# Fitting a nanobody to the helices of PhoE

The nanobody covers a largely helical surface of its target, the broad specificity phosphatase PhoE from Nocardiopsis, where nonpolar side chains lie among charged and polar ones. All structures and binding outcomes here are computed rather than measured, so they may be mistaken.

The target sequence, possibly one domain of the protein: MSEQPVVQPLEAPLIPRPDPNPTTLRAAVAQVAPSRLKEFDTSLLEASTKAQANQSIGPLWLFCRSWAQKVQVQRYPDVARRLDEMVARVEQGHSESIEALTEVSRILAWADAELDK

The starting nanobody: QVQLVESGGGLVQAGGSLRLSCAASGSISSNIIMGWYRQAPGKQRELVAAIFSGGRTQYGDFVKGRFTISRGNAKNTVYLQMNSLSVEDTAVYYCAAWDLPEDRLVSLYWGQGTQVTVSS

Backbone model:
């Protein structure tokens, strides 16, 4: 990882950080990223099916962790916009793609670290 | 859910070579970027190389032509050929995958890391 400054959102979050369970997370996605609700529901069904097959909560825990990270980004509009911009740069193949990839990684690592606080 | 499995690390003398491998399994899009980071003791993790879905590659400045990233026949497998190794290359090397689907939120996955130790 780069020695760049840590991510610091410039604005207040749209919602408080949700508890990492499927019901609360779904409500959060509906508020901060409603266009992604179908993706959420599909992922939940996949995780639930795997949890049942494995007789383990693990797949559901991973699902909740992943979506809590996504919500952590989406509940800060300036962070979400920055992430979208960097992803677009990576996809376009610009000469600064490594810098964009590094910024994507830094934002996602920040979101993950915030879940542990 | 994507799982990354790394291999190929080990002990090598300065001037030597190693080849790292990483395979991604699970649900990934056709728009996946894969790469390698490294972390030496007391230092922050730094990007070594990335290979994009179209095959374009980019490298960290410290690589200076010594390493080559390539993609295997299955596009979810990548290799890092490391030549002319020096003690400064000693680090844990982590595989990374950026899954950038057009219709879903972006995800970043990490491997568990493989140790590379270069002895003088």
């Amino acid at each position: 990882m780069s020695e760049q400054p840590v991510v610091q959102p410039l604005e207040a979050p749209l919602i408080p950080r949700p508890d990492p369970n499927p019901t609360t997370l779904r409500a959060a996605v509906a508020q901060v990223a409603p266009s992604r609700l179908k993706e959420f529901d599909t992922s939940l069904l996949e995780a639930s099916t795997k949890a049942q097959a494995n007789q383990s909560i693990g797949p559901l825990w991973l699902f909740c962790r992943s979506w809590a990270q996504k919500v952590q980004v989406q509940r800060y509009p300036d962070v979400a916009r920055r992430l979208d911009e960097m992803v677009a740069r990576v996809e376009q193949g610009h000469s600064e793609s490594i810098e964009a990839l590094t910024e994507v990684s830094r934002i996602l690592a920040w979101a993950d670290a915030e879940l542990d606080k | 859910q994507v799982q990354l499995v790394e291999s190929g690390g080990g002990l090598v003398q300065a001037g030597g070579s190693l080849r790292l491998s990483c395979a991604a399994s699970g649900s990934i899009s056709s728009n996946i970027i894969m790469g390698w980071y490294r972390q030496a003791p007391g230092k922050q993790r730094e990007l070594v190389a990335a290979i994009f879905s179209g095959g374009r590659t980019q490298y960290g400045d410290f690589v200076k032509g010594r390493f080559t990233i390539s993609r295997g026949n299955a596009k979810n497998t990548v290799y890092l050929q490391m030549n002319s190794l020096s003690v400064e290359d000693t680090a844990v090397y982590y595989c990374a995958a950026w899954d950038l689907p057009e219709d879903r939120l972006v995800s970043l996955y990490w491997g568990q890391g493989t140790q590379v130790t270069v002895s003088s």

Residues are numbered sequentially along each chain, not by an antibody scheme. Each trial makes replacements in the incumbent, the best binder so far.

## CDR2, CDR3 and the helices they face

Q: Would the variant with Gly54→Ser, Arg104→Gly and Leu108→Gln be a stronger or a weaker candidate for binding the target?

A: Stronger, by prediction, and it becomes the incumbent. In CDR3, the binder's Leu108 rests against target Ser105 and Leu108, whereas glutamine offers an amide that hydrogen-bonds to that serine. Gly104 gives up arginine's packing against target Glu39, and position 54 in CDR2 makes no lasting contact either way. Binder Phe52 and Arg56 lose hold of target Ser97. The new hydrogen bond may help, but no single replacement can take the credit.

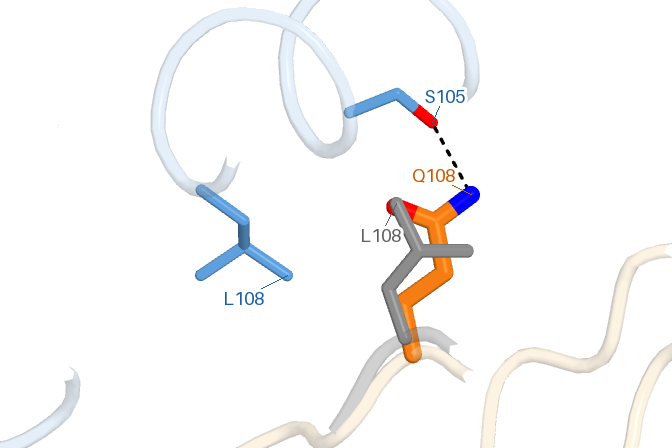
Leu108→Gln beside target Ser105 and Leu108, with the old side chain gray, the new one orange and target residues blue. Here and below, any dashes link polar atoms that lie close in one sampled model; the description keeps to bonds found in a majority of the models.

Q: Is the Ser107→Thr variant predicted to bind the target more strongly?

A: No, it appears comparable, and the incumbent stays. Either hydroxyl at this CDR3 position hydrogen-bonds to target Lys70. Threonine also packs against the lysine, and binder Val106 reaches target Val104, without evident benefit.

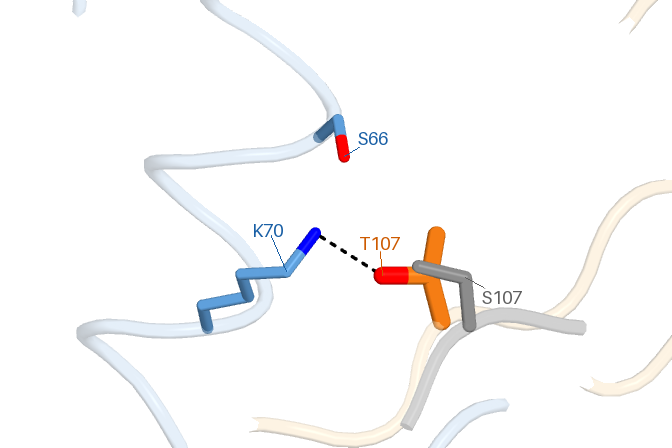
Ser107→Thr with target Ser66 and Lys70.

Q: True or false: Gln58→Asp, Asp103→Tyr and Leu105→Thr together would boost the binder's affinity for the target.

A: False; predicted affinity goes down. In CDR3, Tyr103 loses the backbone hydrogen bond to target Arg36. Leu105 lies against target Arg36, Trp67 and Lys70, but the shorter, more polar threonine reaches only Arg36. In CDR2, Asp58 still touches target Ile98 but lacks glutamine's hydrogen bonds to the target backbone. Contacts gained elsewhere, including those with target Ser97, apparently do not compensate, and this trial alone cannot apportion the blame.

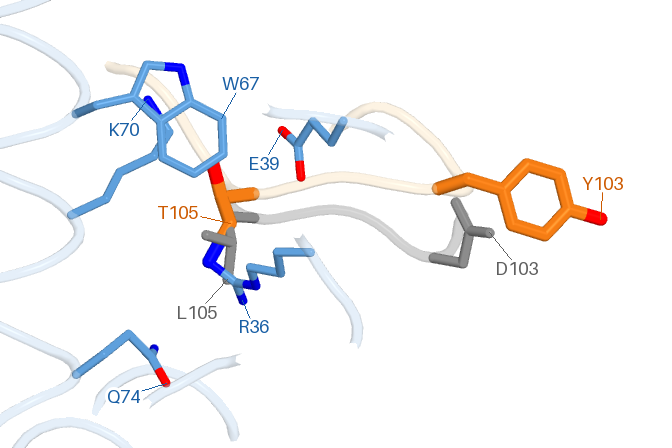
Leu105→Thr and Asp103→Tyr with target Arg36, Glu39, Trp67, Lys70 and Gln74.

Q: Is binding lost with Gly104→Leu?

A: Yes, modelled binding declines. Glycine only grazes target Arg36 and Glu39, while leucine presses against Glu39. A greasy side chain may be a poor neighbor for that carboxylate, or CDR3 may benefit from glycine's backbone freedom.

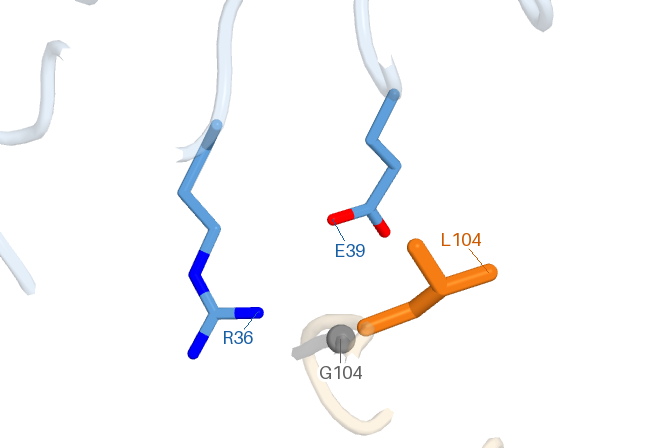
Gly104→Leu with target Arg36 and Glu39.

Q: Would Ser30→Asp with Phe52→Thr make a stronger or a weaker candidate?

A: Weaker, the prediction suggests. Position 30 in CDR1 has no stable contact before or after. In CDR2, the Phe52 ring lies against target Val90, whereas threonine merely brushes target Ile98. A hydrogen bond to the backbone of target His94 passes from binder Gln58 to Arg56. Losing the ring is the likelier cause, even though binder Leu100 now reaches Val90.

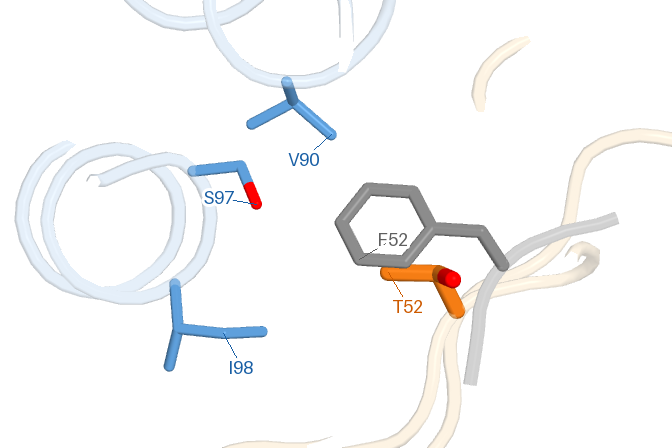
Phe52→Thr with target Val90, Ser97 and Ile98.

Q: Is the Asp103→Met variant predicted to bind more strongly?

A: No, it is predicted to bind more weakly. The backbone hydrogen bond to target Arg36 survives, and binder Phe52 gains contact with target Ser97, so the contacts do not explain the decline. Aspartate's negative charge may suit the arginine's surroundings.

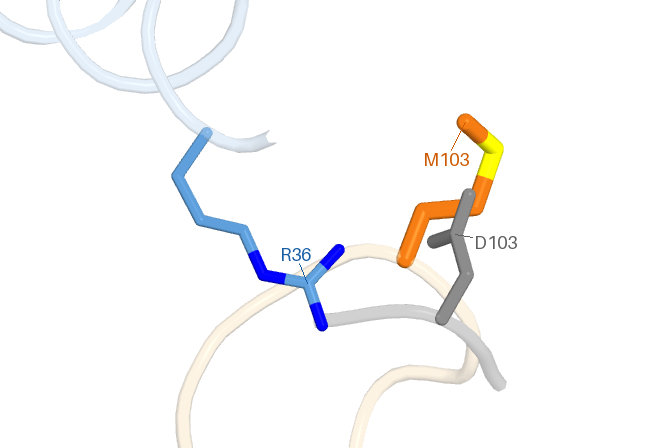
Asp103→Met with target Arg36.

Q: True or false: Gln58→Lys, Tyr59→Lys and Leu105→Val would boost affinity.

A: False; computed affinity falls sharply. In the incumbent, Gln58 hydrogen-bonds to the backbone of target His94 and Ile98, neighboring Tyr59 skims Ile98, and Leu105 spans target Arg36, Trp67 and Lys70. The variant cannot be placed reliably on the target, so its contacts are unknown. Added positive charge in CDR2 and a shorter side chain in CDR3 are both possible causes.

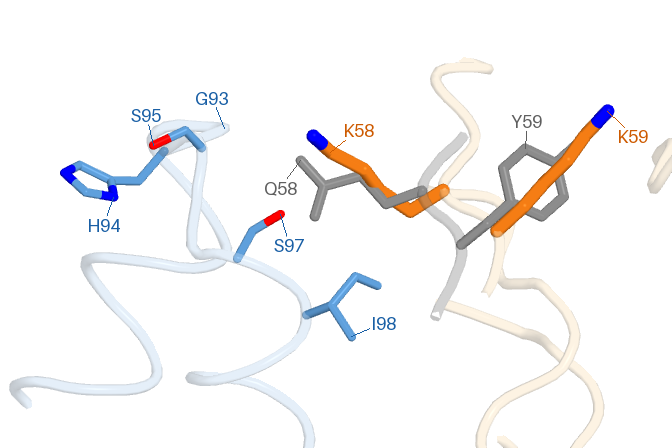
Gln58→Lys and Tyr59→Lys with target Gly93, His94, Ser95, Ser97 and Ile98.

Q: Is binding lost with Ala50→Leu, Phe52→Val and Asp103→Glu?

A: Yes, predicted binding declines steeply. In CDR2, Ala50 hardly reaches target Leu101, while leucine packs against both it and Ile98. However, Val52 loses target Val90, Glu103 loses the bond to target Arg36, and binder Gln58 lets go of target His94. These losses seem to outweigh any gain from the added nonpolar contact.

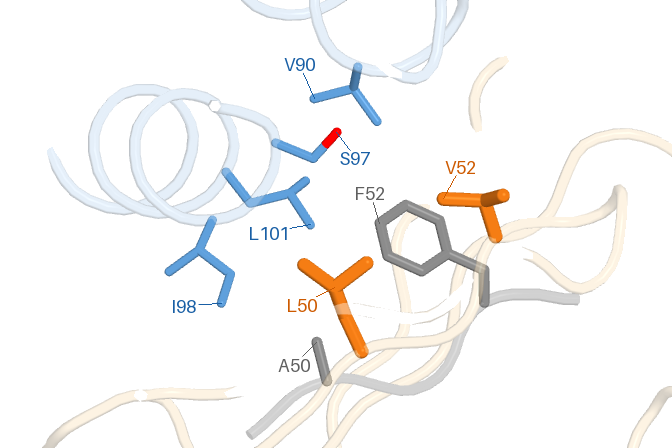
Ala50→Leu and Phe52→Val with target Val90, Ser97, Ile98 and Leu101.

## CDR1 and its neighboring loops

Q: Would the variant with Asn31→Met and Leu105→Asp be a stronger or a weaker candidate?

A: Much weaker, as modelled. Met31 in CDR1 loses asparagine's faint contact with target Glu91. Asp105 forms a salt bridge with target Lys70, but it loses target Trp67 and sits close to the like-charged target Glu39. Binder Ser107 also loses its hydrogen bond to Lys70. A salt bridge may not repay lost packing and nearby repulsion, although Met31 could share the blame.

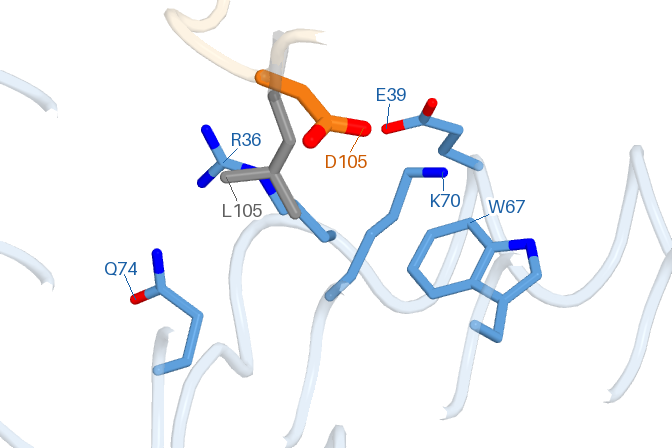
Leu105→Asp with target Arg36, Glu39, Trp67, Lys70 and Gln74.

Q: Is the Phe52→Ala variant predicted to bind more strongly?

A: No, it is expected to bind far more weakly. Alanine's methyl group cannot reach target Val90 as the ring does, and framework Gln44 of the binder slips off target Glu3. Because this replacement comes alone, it is the clearest evidence that a large nonpolar side chain matters here.

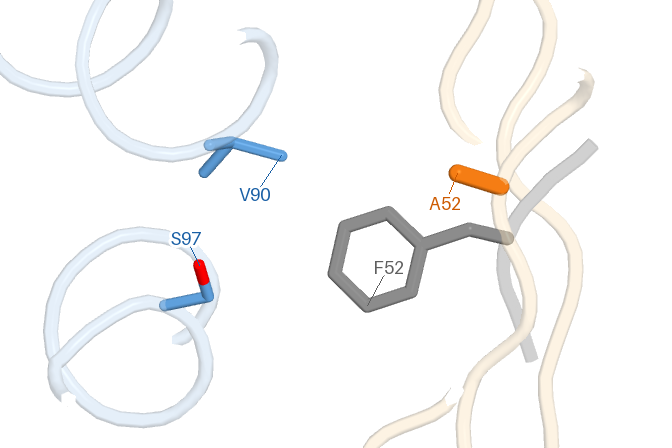
Phe52→Ala with target Val90 and Ser97.

Q: True or false: Asp103→Ile, Gly104→Asn and Ser107→Asn would raise affinity.

A: False; predicted affinity drops a long way. Binder positions 103 and 104 leave target Arg36, with Ile103 now grazing target Glu91 and Asn104 resting on target Asp84. Asn107 keeps the hydrogen bond to target Lys70, but binder Leu100 loses target Val87. The changed partners suggest that CDR3 sits differently and less favorably.

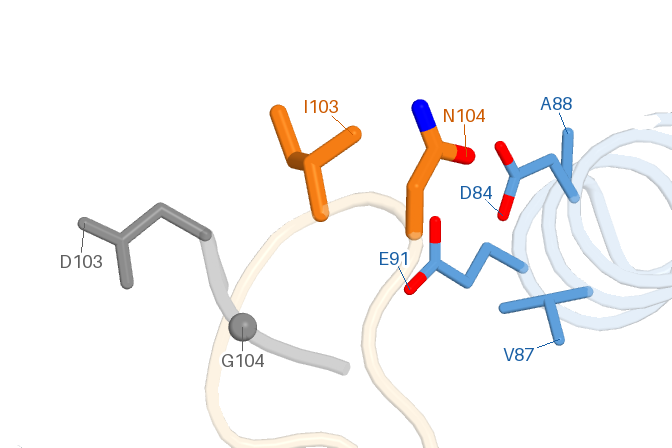
Gly104→Asn and Asp103→Ile, with the old binder laid onto the new pose, beside target Asp84, Val87, Ala88 and Glu91.

Q: Is binding lost with Arg56→Asp, Asp103→Asn and Gln108→Arg?

A: Yes, computed binding declines greatly. All three original residues make hydrogen bonds: Arg56 to the backbone of target Gly93, Asp103 through its own backbone to target Arg36, and Gln108 to target Ser105. Each replacement alters charge, but with no trustworthy model of the new complex, contacts cannot show which matters.

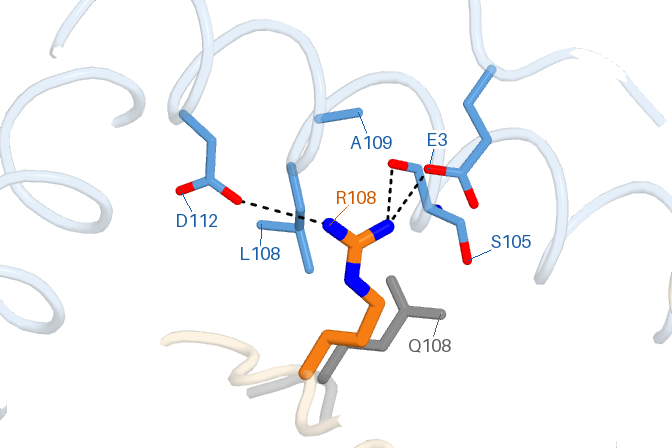
Gln108→Arg with target Glu3, Ser105, Leu108, Ala109 and Asp112.

Q: Would Phe52→Gly with Asp103→Gly give a stronger or a weaker candidate?

A: Far weaker, according to the prediction. Gly103 retains the backbone bond to target Arg36, but Gly52 has no side chain to cover target Val90, and binder Gln58 loses its bond to target His94. Both positions have already fared poorly when changed alone, so both may contribute.

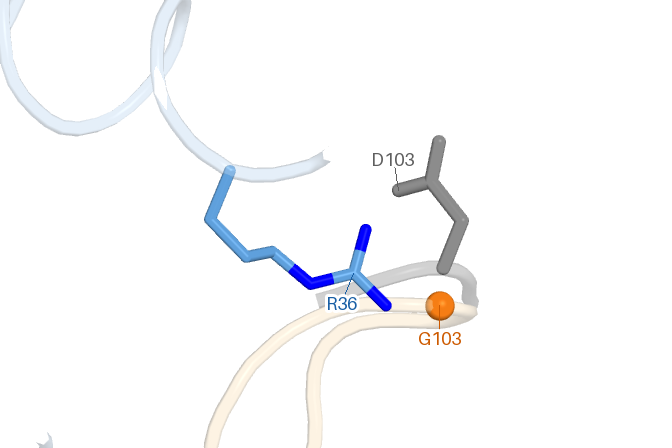
Asp103→Gly with target Arg36.

Q: Is the Asn31→Tyr variant predicted to bind more strongly?

A: No, its modelled binding is much weaker. Both side chains only skim target Glu91. Elsewhere, binder Val106 loses target Leu83 while binder Phe52 gains target Ser97. These small shifts do not readily explain so large a decline; perhaps the bulky ring disturbs how the loops settle.

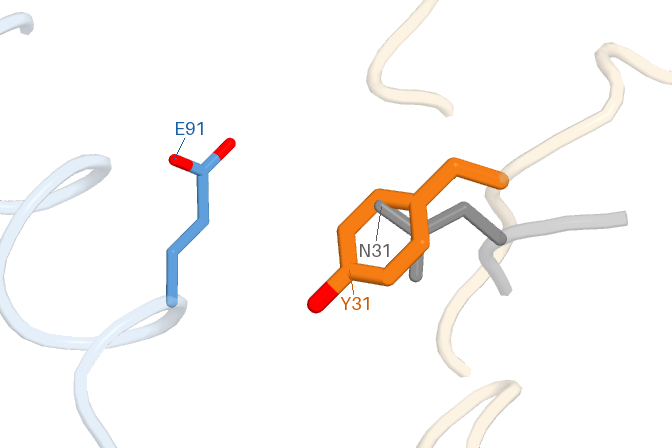
Asn31→Tyr with target Glu91.

## The target surface from Val87 to Leu108

Q: True or false: Gln58→Asp alone would boost affinity.

A: True, predicted affinity goes up, and this variant becomes the incumbent. Aspartate keeps the packing against target Ile98 and the hydrogen bond to its backbone, while giving up target His94 and Ser97. Binder Phe52 now packs against Ser97, and binder Arg56 hydrogen-bonds to it. The shorter side chain may let these neighbors settle closer. The earlier decline involving Asp58 therefore probably stems from the accompanying replacements at 103 and 105.

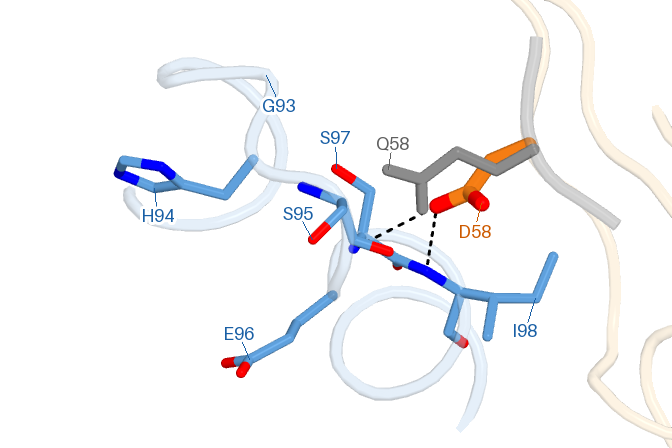
Gln58→Asp with the target stretch from Gly93 to Ile98.

Q: Is binding lost with Leu100→Ile and Gln108→Glu?

A: No, a gain is predicted, and both CDR3 replacements join the incumbent. Ile100 keeps leucine's contact with target Val87 and adds target Glu91. Glu108 preserves the hydrogen bond to target Ser105 and also lies against target Leu108. Binder Tyr37 gains packing on Ser105, though binder Ile33 and Leu105 lose target Leu101 and Trp67, respectively. Isoleucine's branching may fit the helix better, and a carboxylate is a good acceptor for a serine hydroxyl, but their effects cannot be separated.

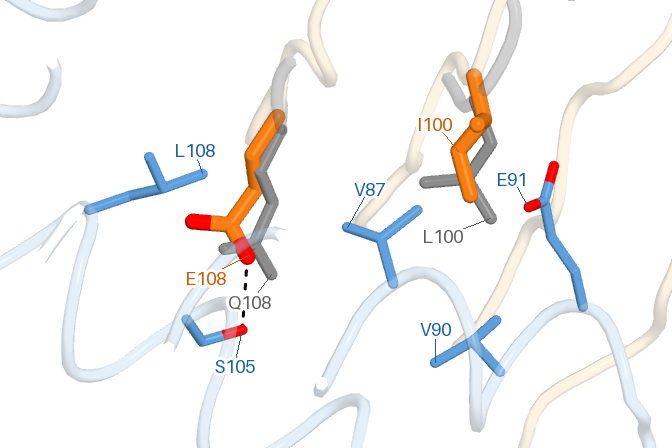
Gln108→Glu and Leu100→Ile with target Val87, Val90, Glu91, Ser105 and Leu108.

## The whole interface

The best design carries Gly54→Ser, Gln58→Asp, Leu100→Ile, Arg104→Gly and Leu108→Glu, and its predicted binding is far better than that of the starting nanobody.

Its sequence: QVQLVESGGGLVQAGGSLRLSCAASGSISSNIIMGWYRQAPGKQRELVAAIFSSGRTDYGDFVKGRFTISRGNAKNTVYLQMNSLSVEDTAVYYCAAWDIPEDGLVSEYWGQGTQVTVSS

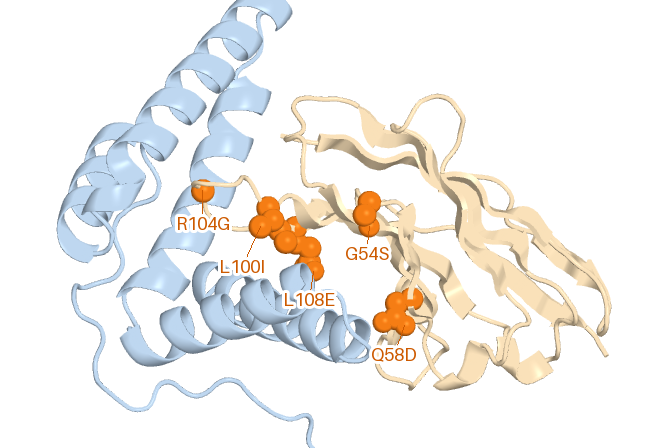
The final complex, with the target pale blue, the binder pale orange and side chains that differ from the start as orange spheres.

The predictions favor a binder that covers the target's nonpolar helical surface with nonpolar side chains: aromatic Phe52 on target Val90, Ile100 and Val106 around target Val87, and Leu47 and Trp98 on target Leu101. Of these, only Phe52 is tested alone. Leucine also seems to suit binder position 105, against the long side chains of target Arg36 and Lys70, though its alternatives are tried only in combinations.

Among polar residues, the predictions favor aspartate at binder position 58 beside target Ile98, and at 103 near target Arg36. Serine or threonine at binder position 107 serves target Lys70, and a hydrogen-bond acceptor such as glutamate at 108 appears to suit target Ser105. In the binder, they argue against shrinking Phe52, replacing Asp103, trading Gly104 for leucine, putting a bulky residue at 31, or making Leu105 shorter or charged.